# Mutating a minibinder against a cyanobacterial diphosphokinase

The target is 2-amino-4-hydroxy-6-hydroxymethyldihydropteridine diphosphokinase from Cyanobacteriota, or possibly one domain of it.

Target sequence: MSYLSKTDSDDRDRTTWLPAAIALGSNIGESQKTLSAAIEVIDSATHTTVVARSPFYKTAAVGPPQPDYINACITIKTALSPQQLLRHLLAIEKQFGRVRKERWGPRSLDLDLLLYDSHIIDIPGLTIPHPRLHERRFVLVPLTDIAPKWQHPIFQTTIEACLAKLSKQALDQATEKIGPAPPTSYESSYESSYESQTV

Starting minibinder, 88 residues: PTKNERIEEKIVSELGALFENLRDEKEFRKRAIEVLLKYGISKKDSKDLAKIATETFVGAKTGANQYPLSQFEMMARYHLEDLLEKMN

In silico complex, binder last:
């Protein structure tokens, strides 16, 4: 049996992997390591692959004292439906939130589905584009690094245009780049290289 | 509400009525330009926004994306904020 047994419907209704954008945030524990690990879990799924990763950003907390909040965005390709993808992301959040119980300091991981191709979806529990995407500098900045020309399907403007409009409004949303997610990384890649050499 | 916010809501209401009640793309575009001009938006900006609004109108009719009235209005408000500020 070979690939020559494809049906006519395969030729017309090709299985399509669609682009999506995801925002990640964490402010408890080793936030950069948490985000890096979450990205690897997303990338390891058989129906999803990570295409691009933004640098990590630090967002100043407003209000009561809190740990640093670290933000990033990724773009992916996925064969999952929007609902399946959301369900998968929620499961990953639970995995990172349910650590050796609450006594050991749970990890805060937030995963937001921002965009799914050019779809507009508004059903209970799932809104795409994310309803606050265009208002959040801590999302728009990293997303612009990796998908500046992606169109917001409601506004029909690019992500970089959304960021430009928001910046013009002079909003107090301080966001500071802290570098690409090092694999631990230059150290870890470098250390792996050294370990290989010394073995 | 500010003067611009009051004008914005009037424009959004009138464009929303066109979105819901018209079926012809060319008539929608023409009428959208007329509404925008009525409230003092420049000819160039009126044509530019009407183009975006018309693309949204056409998309809603094809069923390719779901574009309910509320999302059309959100699109209109997003662009009108800048246009009305320019007028002042």
């Amino acid at each position: 049996m070979s690939y020559l047994s494809k049906t006519d419907s395969d030729d017309r209704d090709r299985t399509t992997w669609l682009p999506a954008a995801i925002a990640l945030g964490s402010n408890i524990g080793e936030s950069q390591k948490t985000l890096s690990a979450a990205i690897e879990v997303i990338d390891s799924a058989t129906h999803t692959t990570v295409v691009a990763r933004s640098p990590f950003y630090k967002t100043a907390a407003v209000g009561p004292p809190q740990p640093d909040y670290i933000n990033a965005c990724i773009t992916i390709k996925t064969a999952l439906s929007p609902q399946q993808l959301l369900r998968h992301l929620l499961a990953i959040e639970k995995q990172f939130g349910r650590v050796r119980k609450e006594r050991w300091g749970p990890r805060s991981l937030d995963l937001d589905l921002l965009l799914y191709d050019s779809h507009i979806i508004d059903i209970p529990g799932l809104t795409i584009p994310h309803p606050r995407l265009h208002e959040r500098r801590f999302v728009l900045v990293p997303l612009t690094d990796i998908a500046p020309k992606w169109q917001h399907p409601i506004f029909q403007t690019t992500i970089e245009a959304c960021l430009a409009k928001l910046s013009k409004q002079a909003l107090d949303q301080a966001t500071e780049k802290i570098g690409p997610a090092p694999p631990t990384s230059y150290e870890s890649s470098y250390e792996s290289s050294y370990e290989s050499q010394t073995v | 509400p500010t003067k611009n916010e009051r004008i914005e809501e009037k424009i959004v209401s009138e464009l929303g009525a066109l979105f819901e009640n018209l079926r012809d793309e060319k008539e929608f575009r023409k009428r959208a330009i007329e509404v925008l001009l009525k409230y003092g938006i420049s000819k160039k900006d009126s044509k530019d926004l009407a183009k975006i609004a018309t693309e949204t109108f056409v998309g809603a009719k094809t069923g390719a994306n779901q574009y309910p009235l509320s999302q059309f209005e959100m699109m209109a408000r997003y662009h009108l904020e800048d246009l009305l500020e320019k007028m002042n």

The site of interest on the target has two main parts. One runs from the loop residues S118, H119 and I120 through strand residues, including I121, D122 and I128, to P131 and H134. The other is the loop from P153 to T157, followed by the helical residues A161, C162, K165 and Q169.

All structures and mutational effects described here come from computation, and none has been measured in the laboratory. Each mutant is built from the current lead, the best design so far, and compared with it. The first lead is the starting design, which cannot be placed reliably on the target.

## M75V and Y78V

Changing M75 and Y78 in binder helix 4 to valine is predicted to impair binding. Neither design has a dependable pose, so contacts cannot explain why. Valine is smaller than both original residues and less suited to a helix, but the two mutations cannot be judged separately. Both are dropped.

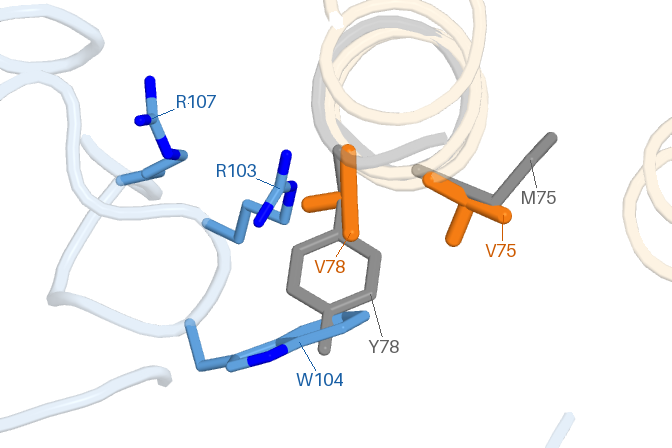
M75V and Y78V near target R103, W104 and R107, with the old binder laid onto the new pose, old side chains in gray, new ones in orange and target residues in blue. In every panel, a dashed line is a polar contact in that particular model; the discussion ignores those that don't recur across predictions.

## E81Y

With E81Y, also in binder helix 4, predicted affinity decreases. A negative charge gives way to a bulky aromatic ring, although the placement is too uncertain to assign a partner to either. The lead keeps E81.

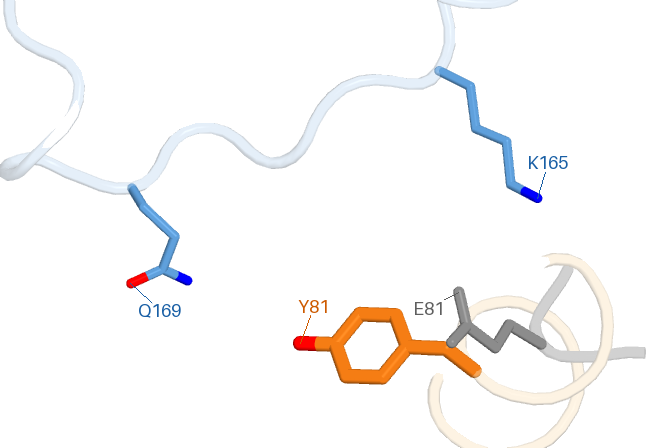
E81Y with target K165 and Q169.

## M74Y and H79W

The pair M74Y and H79W is predicted to be deleterious. Both put larger rings on binder helix 4, and the complex remains poorly defined. Either mutation or both could be responsible, and neither is kept.

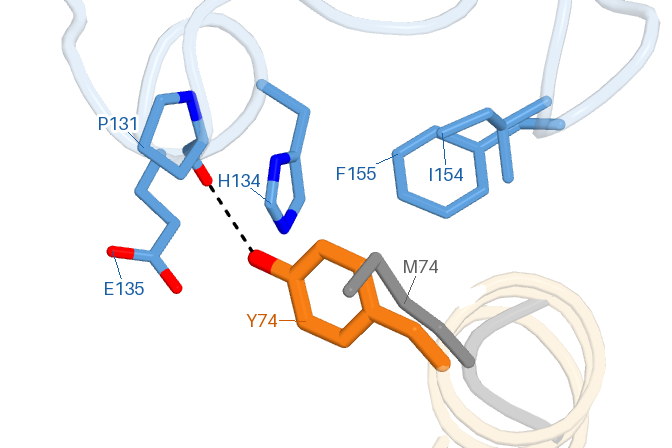
M74Y with target P131, H134, E135, I154 and F155.

## Y67L and Y78R

Combining Y67L in a binder loop with Y78R in helix 4 weakens the modelled interaction. One tyrosine becomes aliphatic and the other positively charged, with no trustworthy contacts before or after. The pair is set aside, leaving the effect of Y67L alone unknown.

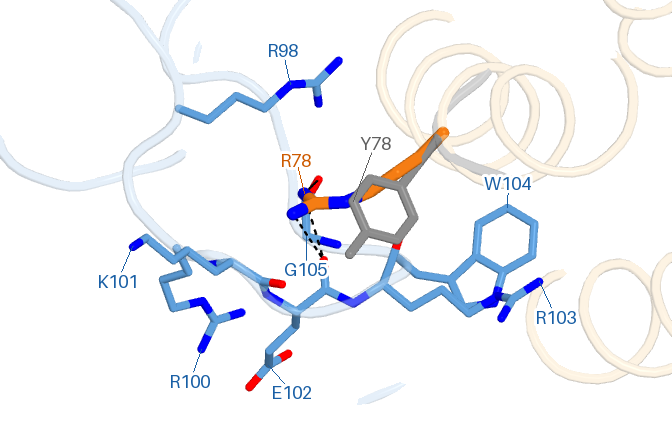
Y78R near target R98 and R100 to G105, with the old binder laid onto the new pose.

## Y78L

On its own, Y78L is predicted to impair binding. Leucine is hydrophobic and suits a helix, so those properties alone seem insufficient at binder position 78. There is no reliable pose to check this against, and the tyrosine stays.

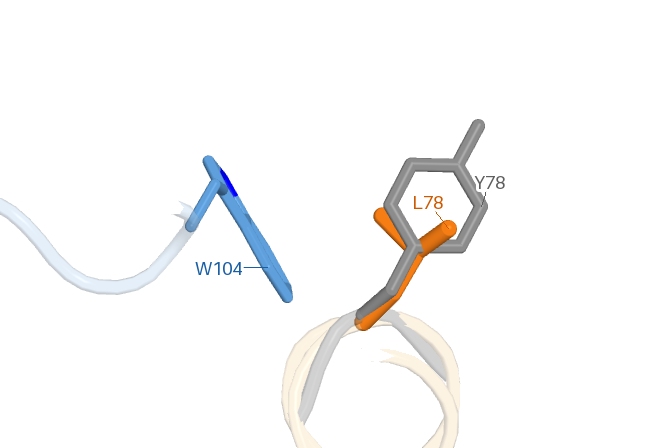
Y78L near target W104, with the old binder superimposed on the new pose.

## D82N

D82N lowers predicted affinity. This mutation in binder helix 4 removes a negative charge while nearly preserving shape, which suggests that the charge matters, though the uncertain placement identifies no partner. D82 is retained.

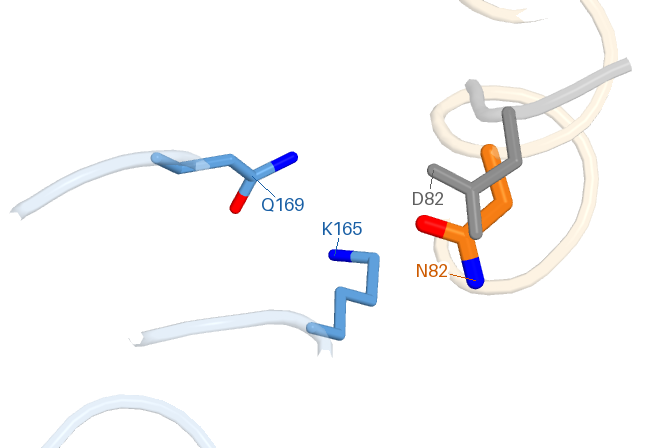
D82N with target K165 and Q169.

## M75R

The M75R mutant has a weaker modelled interaction than the current lead. A flexible hydrophobic side chain on binder helix 4 becomes a charged one, which would be costly to bury. With neither design firmly docked, that explanation is only a possibility. The lead is unchanged.

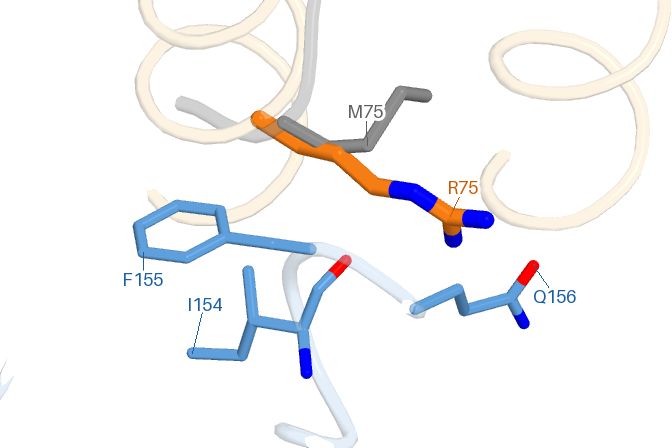
M75R with target I154, F155 and Q156.

## Y78D

Y78D is predicted to be deleterious. Aspartate removes the aromatic surface from binder position 78 and is a poor helix former. Again there are no dependable contacts to interpret, and the starting design remains the lead.

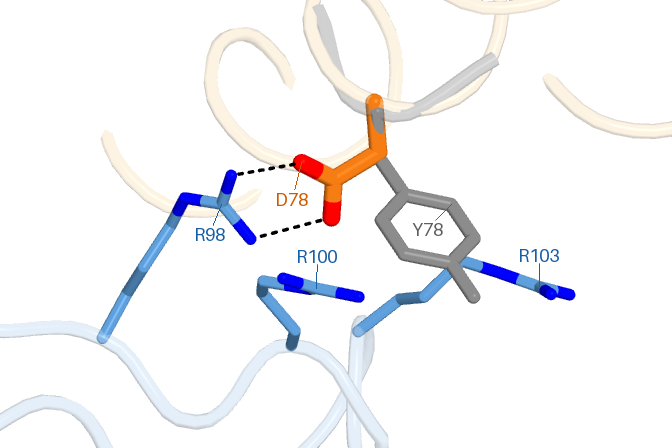
Y78D near target R98, R100 and R103, with the old binder laid onto the new pose.

## Y67V

Y67V is predicted to improve binding greatly. The binder now adopts a defined pose, yet V67 in its loop makes no consistent contact with the target, so direct contacts do not explain the gain. Perhaps the bulky tyrosine obstructs docking or favors an unsuitable loop shape. If so, any similar benefit from Y67L may have been masked by the accompanying Y78R. The Y67V mutant becomes the current lead.

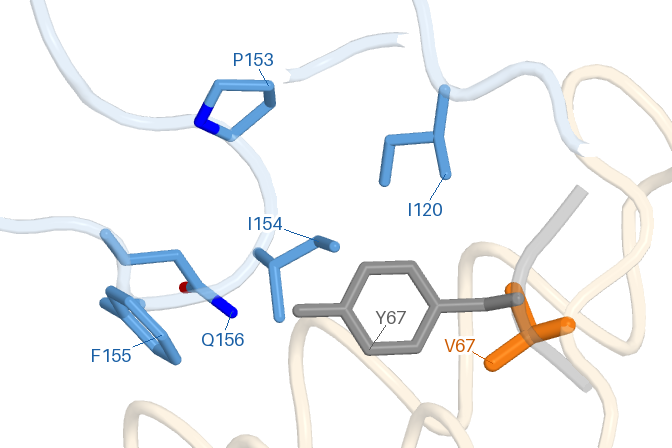
Y67V with target I120 and P153 to Q156.

## T56L

With T56L in binder helix 3, predicted affinity increases. The threonine hydrogen-bonds to target Q156, whereas leucine gives up that bond and only grazes target I120, P153, I154 and Q156.

Contacts also appear elsewhere: binder N65 and V67 settle against target I120, and binder Q66 forms a backbone-to-backbone hydrogen bond with it. Leucine may help by seating the binder so that this loop can engage. T56L joins Y67V in the lead.

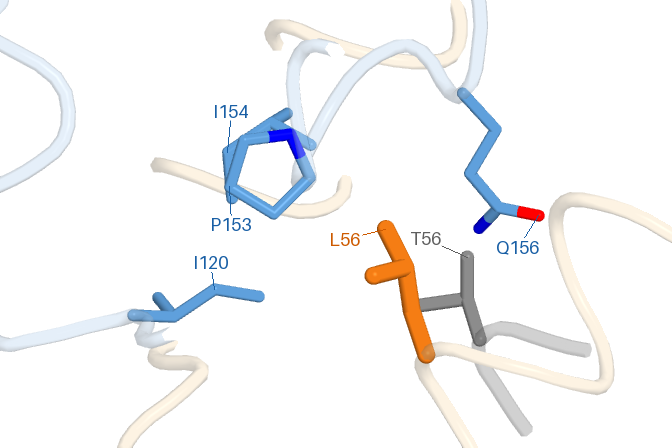
T56L with target I120, P153, I154 and Q156.

## Y78W

Y78W is predicted to be neutral. Binder Y78 rests against target H134, F155 and K165, with a backbone hydrogen bond to K165. Tryptophan preserves the F155 and K165 interactions but exchanges H134 for target T157 and C162. The gains and losses appear to balance, and the lead keeps tyrosine.

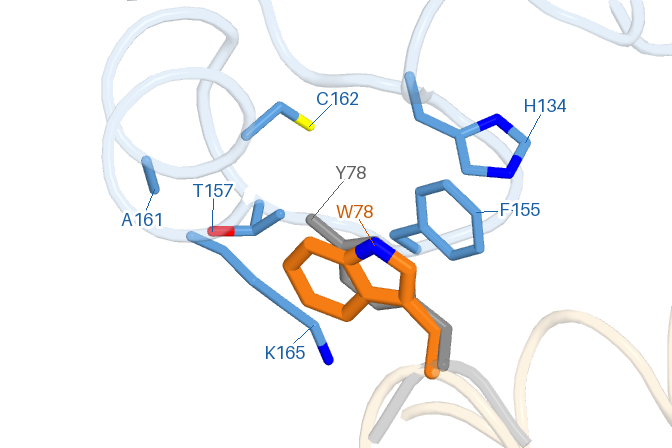
Y78W with target H134, F155, T157, A161, C162 and K165.

## L56V

L56V makes the modelled interaction much weaker. Where binder L56 lightly brushes target I120, P153, I154 and Q156, valine only just reaches I154. The backbone hydrogen bond between binder I52 and target Q156 also disappears. Like the original threonine, valine is short and branches close to the backbone, so leucine's reach and helix preference may both matter. L56 stays.

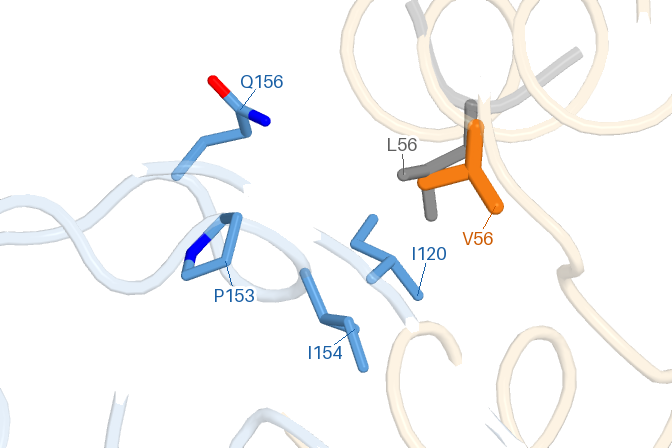
L56V with target I120, P153, I154 and Q156.

## I52N

Predicted affinity decreases sharply with I52N. Both residues at this position in binder helix 3 lie against target Q156 and make a backbone hydrogen bond to it, so the contacts do not account for the loss. Isoleucine may provide hydrophobic packing that supports the helix or the interface and that a polar amide cannot replace. The lead retains I52.

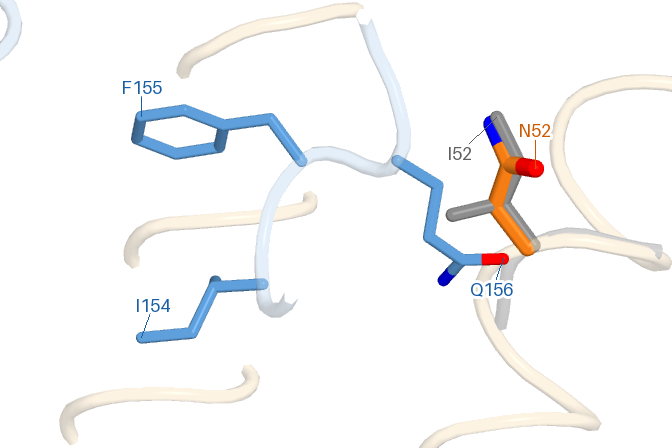
I52N with target I154, F155 and Q156.

## N65Q and P68S

Together, the binder loop mutations N65Q and P68S are predicted to be beneficial. N65 touches target I120 and hydrogen-bonds to its backbone. The longer glutamine keeps these interactions, adds a bond to the backbone of target S118 and lies against H119. At binder position 68, proline only rests on target D122, while serine also hydrogen-bonds to it.

Nearby, binder Q71 gains contact with target D122 and hydrogen bonds to the backbones of I121 and I128. This wider polar network plausibly explains the gain, although neither mutation can be credited alone. Both enter the current lead.

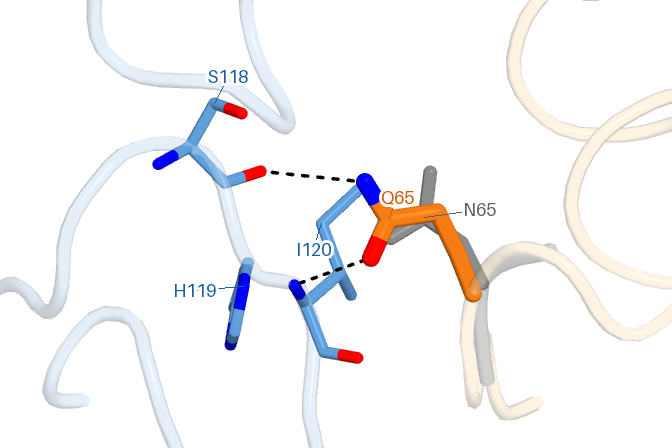
N65Q with target S118, H119 and I120.

## L56N

L56N is predicted to impair binding. In the current lead, binder L56 sits against target I154, and asparagine replaces that packing with a hydrogen bond to the I154 backbone. Binder M74 gains contact with target P131, but binder I52 loses its backbone hydrogen bond to target Q156, as it does with L56V. The new polar bond seems not to compensate for leucine's fit, so L56 is kept.

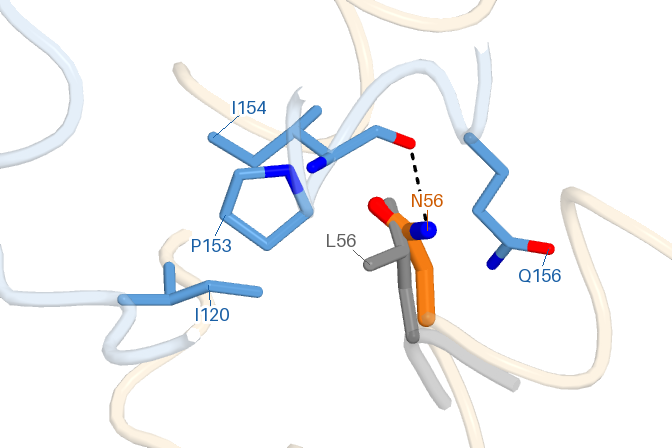
L56N with target I120, P153, I154 and Q156.

## Y78W with Q65 and S68 in place

Applied to the lead that now carries N65Q and P68S, Y78W leaves predicted affinity about the same. This time tryptophan keeps tyrosine's contacts with target H134, F155 and K165, including the backbone hydrogen bond, and adds T157 and C162. The extra contacts bring no evident advantage, so the earlier neutral result need not reflect losing H134. Tyrosine may already supply the useful aromatic surface, and it remains in the lead.

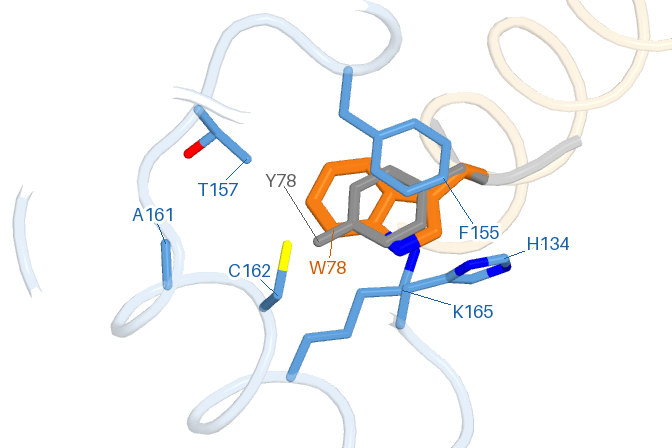
Y78W alongside target H134, F155, T157, A161, C162 and K165.

## The design with T56L, N65Q, Y67V and P68S

The best design in the series carries T56L, N65Q, Y67V and P68S. It is predicted to bind much more strongly than the starting design, and its interface is modelled with confidence.

Final sequence: PTKNERIEEKIVSELGALFENLRDEKEFRKRAIEVLLKYGISKKDSKDLAKIATELFVGAKTGAQQVSLSQFEMMARYHLEDLLEKMN

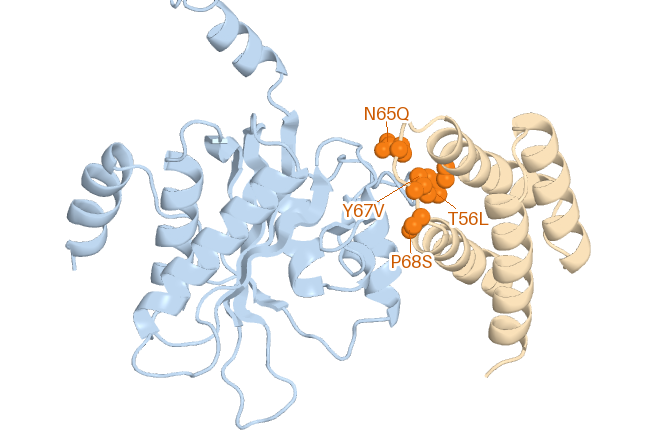
The whole final complex, with the target in pale blue, the binder in pale orange and the side chains changed by T56L, N65Q, Y67V and P68S as orange spheres.

## What this target wants from a binder

Along target S118 to D122, the predictions favor a binder loop rich in hydrogen bonds. Binder Q65 and Q66 engage the target backbone, S68 bonds to target D122, and Q71 extends the network from helix 4. Q65 and S68 are supported only as a pair. At binder position 67, next to target I120, compact valine is strongly preferred to tyrosine.

At target I154 and Q156, the predictions favor hydrophobic side chains on binder helix 3. Position 52 does much better with isoleucine than with asparagine, and position 56 prefers leucine to the shorter or more polar threonine, valine and asparagine.

Binder helix 4 supplies both packing and charge. Its M74, M75 and Y78 cover the patch formed by target H134, I154 and F155, while binder H79 bonds to the F155 backbone. Binder E81 and D82 form salt bridges with target K165, and E81 also bonds to target Q169. These contacts offer a likely reading of the early mutants, whose own poses are uncertain. The predictions favor keeping both acids, methionine over arginine at 75, and an aromatic ring at 78, where tyrosine and tryptophan serve about equally and leucine and aspartate are best avoided.